# Design review of a minibinder against a cyanobacterial phycobilisome protein

The target was a phycobilisome protein from Cyanobacteriota, possibly a single domain of it.

Target sequence: MTAQLSDYIKELITKARIVSFANWQDSYPPEIIQYFQAADDHRRYLTDDDLHQIKACSPDTEPLINTAKFLRDNASDIVSEARETLLAQYPDITKPGGSLYPPPRAEACWRDFWHFLRCITYGIAGSSTEFTSAEGLHYMNLLYKEMQVPIPAMVSGLEEIKAASLKRLSEPDTIAPYFDHLINQLKKFS

Starting binder sequence: QKIDLDSEPIKEWMKELMSKMSPEKREEFTEALKEAVEDGAYALNVYNDNGELLYKVYFKFFQ

All structures and changes in binding described here were computational predictions, not laboratory measurements.

## The first helix and the C-terminal loop

The first variant combined two binder mutations, Trp13 to Phe and Gln63 to Tyr. Trp13, in the first helix, rested on target Pro102, Pro103 and Pro104, while the terminal Gln63 hydrogen-bonded to target Thr14, Ala16, Arg17 and Arg43. The variant scored below the starting design, which remained the current lead. It could not be placed reliably on the target, so its contacts offered no explanation.

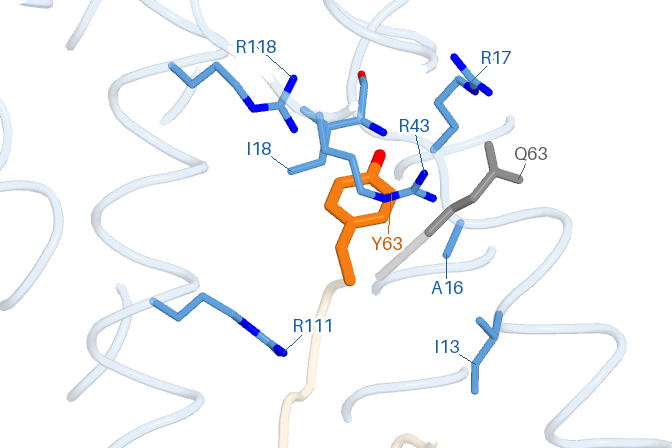
Gln63 to Tyr, overlaid on the starting pose near target Ala16, Arg17 and Arg43, with the old side chain gray, the new one orange and target residues blue. In every panel, a dashed line is a polar contact in that particular model; the text follows the consensus of the predictions, so the two can differ.

Phe59 to Leu changed a binder loop residue whose backbone hydrogen-bonded to target Arg111. Computed binding went up sharply, and this variant became the current lead. Leu59 lost that bond and only grazed target Pro104 and Ala108, but binder Ala43 and Asn45 gained backbone hydrogen bonds to target Ala3 and Met1, respectively. The smaller side chain may have let the binder's first strand settle against the target's N-terminus.

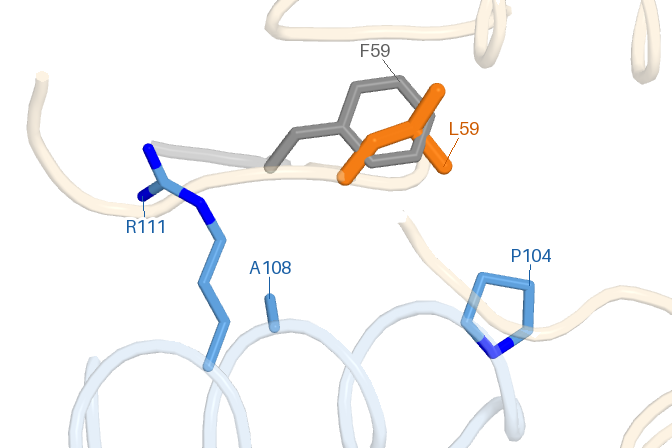
Phe59 to Leu, with target Pro104, Ala108 and Arg111.

## The second strand and the terminal loops

In the binder's second strand, Tyr58 to Val replaced a ring that lay against target Met147. The variant scored far below the current lead. Val58 still reached Met147 and added target Arg105, but the binder shifted and its Ala43 lost the backbone bond to target Ala3. The tyrosine's bulk probably helped set the binder's orientation.

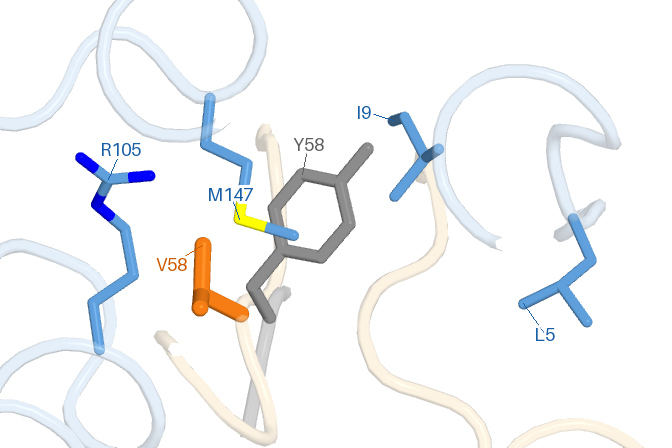
Tyr58 to Val, with target Arg105 and Met147.

Gln1 to Met was paired with Leu59 to Val. Both original binder residues made only light contact, Gln1 with target Arg111 and Trp114, and Leu59 with target Pro104 and Ala108. Computed binding went down steeply, and neither mutation was kept. The new methionine lay against target Trp114, and Val59 restored the backbone bond to target Arg111, while binder Asn45 lost its hold on the target's N-terminus. This resembled a partial return to the starting arrangement, though either mutation could have caused it.

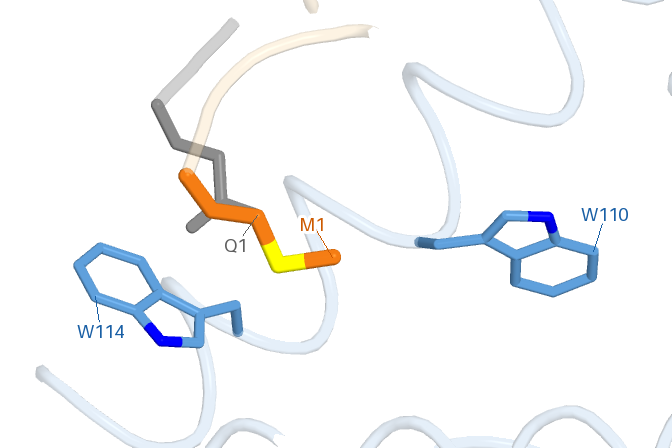
Gln1 to Met, with target Trp110 and Trp114.

Tyr55 to Gln altered a second-strand residue that touched target Pro102. This variant scored above the current lead and replaced it. Gln55 kept the proline contact, while binder Leu59 settled onto target Pro104 and binder Glu28 onto target Met1. A ring appeared unnecessary at position 55, and the gain may have come from these adjustments elsewhere.

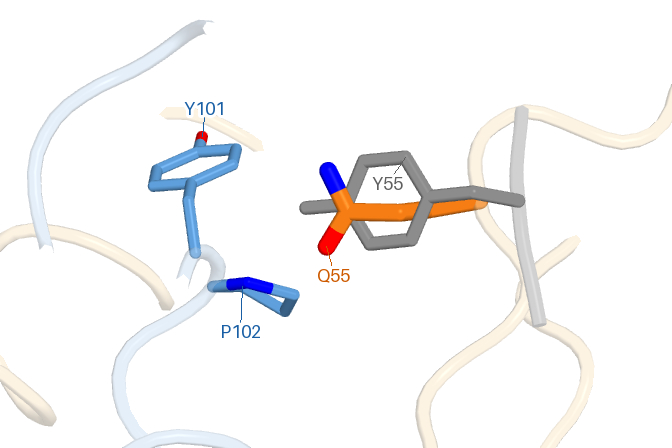
Tyr55 to Gln, with target Tyr101 and Pro102.

## The target's N-terminus and helical pocket

The next variant carried Lys25 to Trp and Phe61 to Met. Binder Lys25, in the second helix, brushed target Met1, whereas binder Phe61 filled a pocket formed by target Arg105, Ala108, Cys109, Asp112, Tyr144, Met147 and Val149. The pair scored far below the current lead. Trp25 leaned on target Met1, but Met61 reached only Cys109, Tyr144 and Val149 of the pocket. Poorer filling was a plausible cause, although the tryptophan's effect was not isolated.

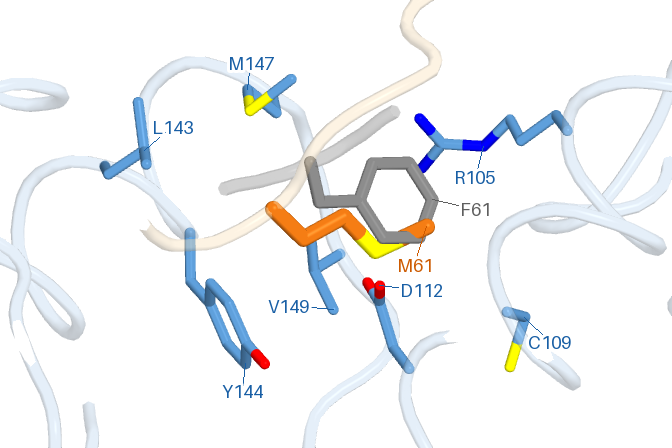
Phe61 to Met, with target Cys109, Asp112, Tyr144, Met147 and Val149.

Arg26 to Gln came together with Ala43 to Val. Binder Arg26, in the second helix, had no lasting contact with the target, and Ala43, in the first strand, paired through its backbone with target Ala3. Computed binding went up, and both mutations entered the current lead. Gln26 also stayed clear of the target, while Val43 nestled against target Ala3 and Leu5. Binder Asn45 moved its hydrogen bonding from target Met1 to Thr2, and binder Glu28 bonded to the Met1 backbone. Valine suits strands and adds nonpolar surface, which could explain the gain, but the mutations were never tested separately.

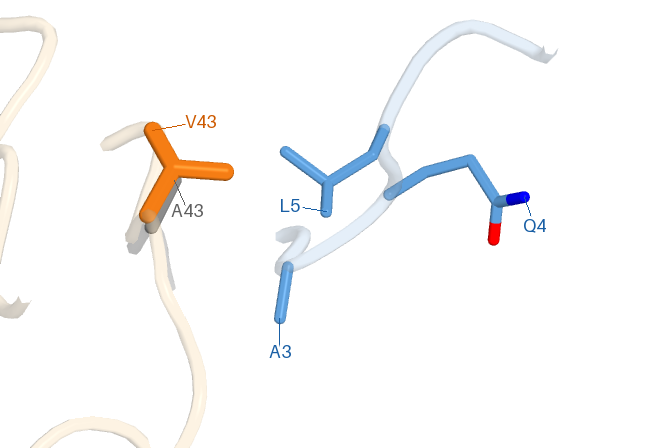
Ala43 to Val, with target Ala3, Gln4 and Leu5.

Tyr58 to Glu revisited a binder residue that now shared a backbone hydrogen bond with target Arg105 besides touching Met147. The result scored below the current lead. Glu58 preserved both contacts and formed a salt bridge with Arg105, but binder Glu28 and Asn45 lost hydrogen bonds at the target's N-terminus. As with valine, removing the ring seemed to disturb distant contacts, and the charge pair did not compensate.

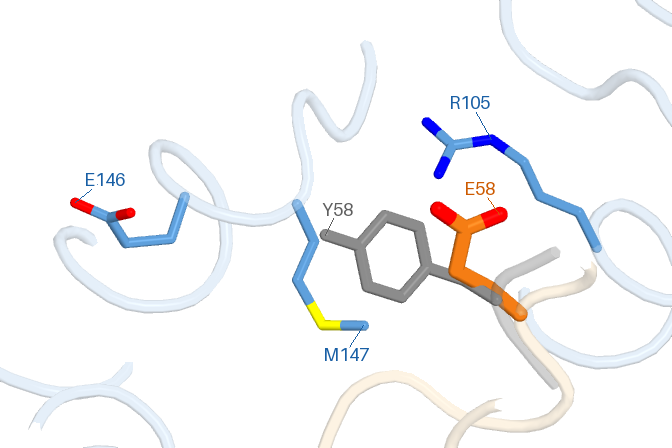
Tyr58 to Glu, with target Arg105, Glu146 and Met147.

Phe61 to Asn placed a small polar group where the binder's ring had spanned the pocket around target Cys109, Tyr144 and Met147. Computed binding went down by a large margin. Asn61 hydrogen-bonded to target Asp112 and still touched Tyr144 and Val149, but lost the rest of the pocket. The new bond was probably a poor exchange for burying a hydrophobic ring.

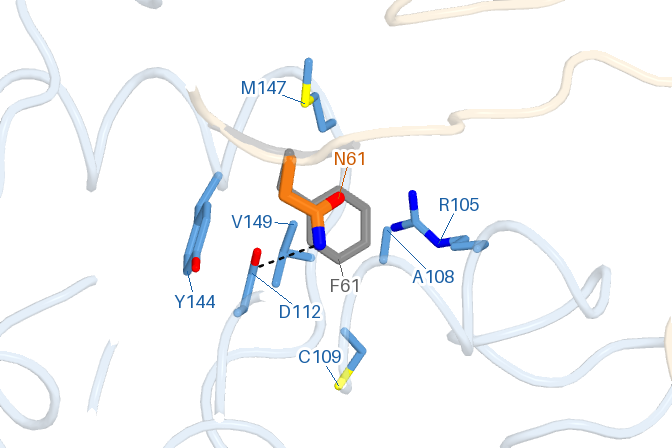
Phe61 to Asn, with target Asp112, Tyr144, Met147 and Val149.

Next door, Lys60 to His replaced a binder residue that lay against target Arg111 despite their shared positive charge. The variant scored far below the current lead. His60 hydrogen-bonded to Arg111, but binder Phe62 lost its backbone bond to that arginine, and binder Tyr58 lost its own to target Arg105. Those losses may have outweighed any relief from charge repulsion.

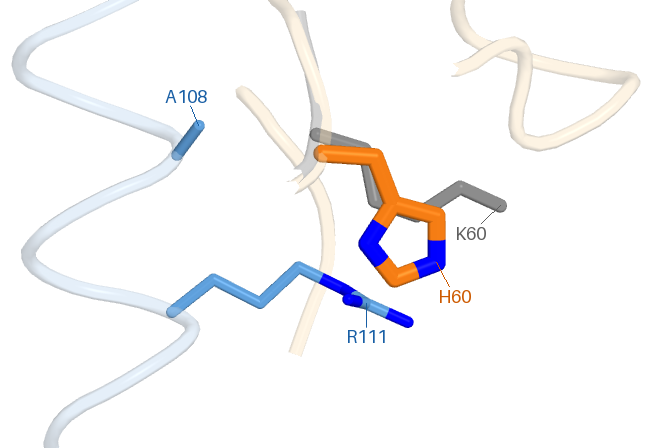
Lys60 to His, with target Ala108 and Arg111.

In the first strand, Asn45 to Asp changed a residue that bonded to target Thr2 through both backbone and side chain. Computed binding was essentially unchanged, and the current lead kept Asn45. Asp45 retained only the backbone bond, suggesting that the side-chain bond contributed little.

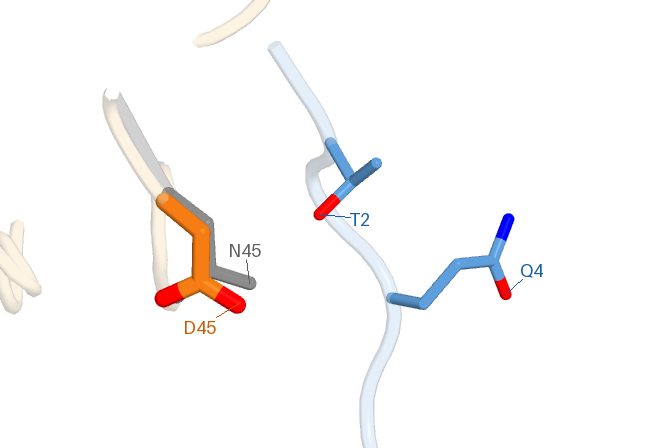
Asn45 to Asp, with target Thr2 and Gln4.

Phe29 to Tyr added a hydroxyl to a second-helix ring that touched target Met1. This scored far below the current lead. Tyr29 still met the methionine, but binder Lys25 lost its contact there and binder Glu28 its hydrogen bond. The hydroxyl may have fitted poorly in a snug, nonpolar setting and displaced its neighbours.

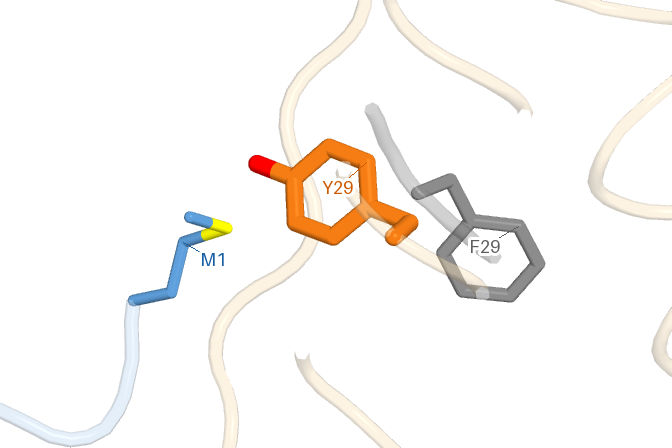
Phe29 to Tyr, with target Met1.

Phe61 to Val put a smaller hydrophobic residue in place of the ring that filled the target's pocket. Computed binding went down, and the mutation was dropped. Val61 touched only target Asp112, Tyr144 and Met147. The penalty was milder than with asparagine, consistent with a pocket that preferred nonpolar side chains and was best filled by a large ring.

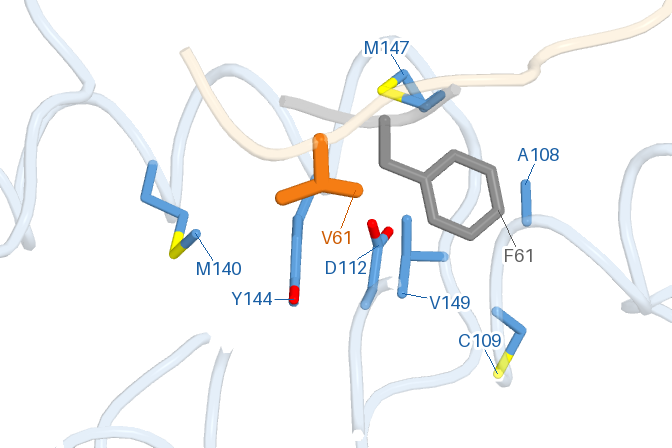
Phe61 to Val, with target Ala108, Cys109, Asp112, Tyr144 and Met147.

## The surfaces around target Met1 and Pro104

Glu28 to Tyr changed the second-helix residue that both touched target Met1 and hydrogen-bonded to its backbone. The variant scored below the current lead. Tyr28 kept the contact without the bond, so the carboxylate was probably the better partner for the target's chain end.

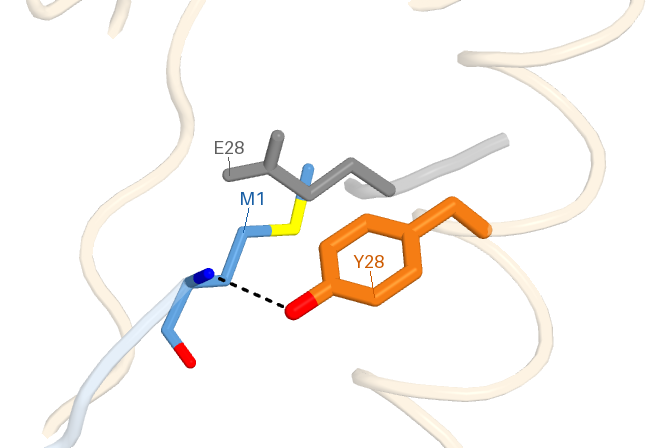
Glu28 to Tyr, with target Met1.

One helical turn away, Lys25 to Glu reversed the charge of another binder residue lying against target Met1. Computed binding went down markedly. Glu25 hardly reached the methionine, binder Glu28 let go of it, and binder Val43 lost target Ala3. The shorter side chain, or repulsion between the neighbouring glutamates, may have loosened this patch.

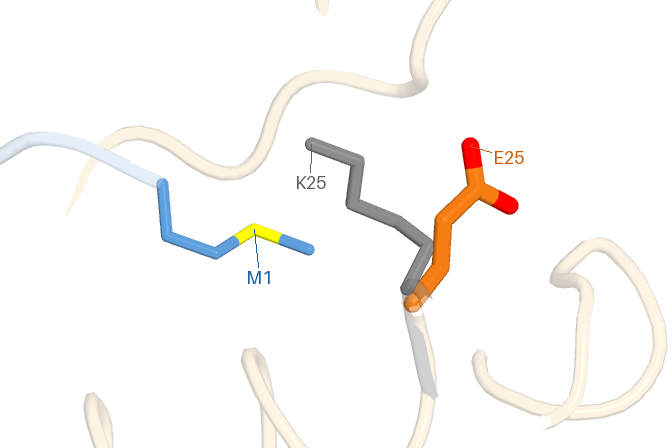
Lys25 to Glu, with target Met1.

Ile3 to Arg was combined with Val46 to Leu. Binder Ile3, in the N-terminal loop, sat on target Pro104 and Glu107, while Val46, in the first strand, touched target Met1. The combination scored far below the current lead. Neither new residue held a stable target contact, and binder Lys25 and Glu28 also lost target Met1. Either mutation could have spoiled a close nonpolar fit, and Arg3 formed no salt bridge with target Glu107 in return.

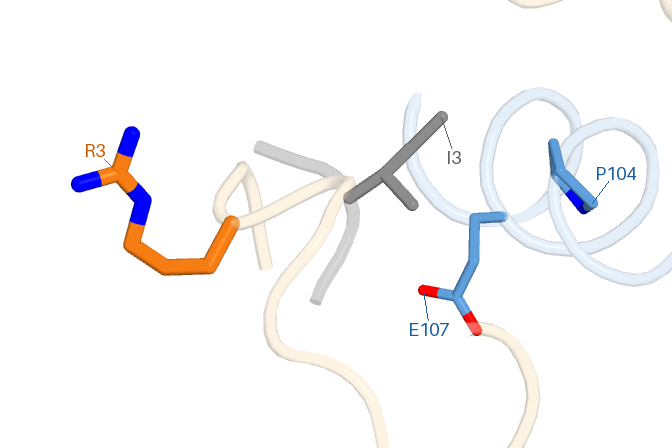
Ile3 to Arg, with target Pro104 and Glu107.

## The whole interface

The best design carried Phe59 to Leu, Tyr55 to Gln, Arg26 to Gln and Ala43 to Val. It scored far above the starting design, and its interface was predicted with confidence.

Final binder sequence: QKIDLDSEPIKEWMKELMSKMSPEKQEEFTEALKEAVEDGAYVLNVYNDNGELLQKVYLKFFQ

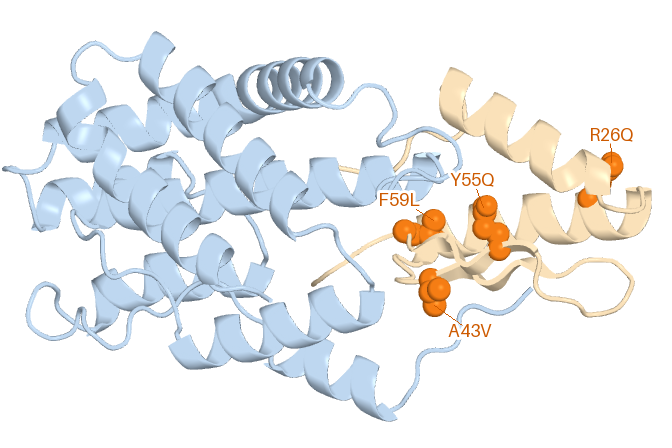
The final complex, with the target pale blue, the binder pale orange and side chains that differ from the start as orange spheres.

The predictions favored a binder that engaged the target's helical pocket, proline run and N-terminus together. At the pocket they favored aromatic rings, with binder Phe61 inside and Tyr58 against target Met147, supported by leucine at position 59 and lysine at 60. Binder Phe62 covered nearby target Ile18, His115 and Met140, but was never varied. Along the target's prolines, mostly nonpolar binder residues Ile3, Pro9, Ile10, Trp13 and Val57 supplied the contact, though none was tested alone, and glutamine was preferred to tyrosine at position 55.

At the target's N-terminus, the predictions favored backbone pairing through binder position 45, where asparagine and aspartate served about equally, and probably a small branched hydrophobe at 43. Binder Lys25, Glu28, Phe29, Ala32 and Val46 cradled target Met1. The predictions disfavored an acid at binder position 25, tyrosine at 28 or 29, histidine at 60, and smaller or polar replacements for the rings at 58 and 61, even when these added a hydrogen bond or salt bridge.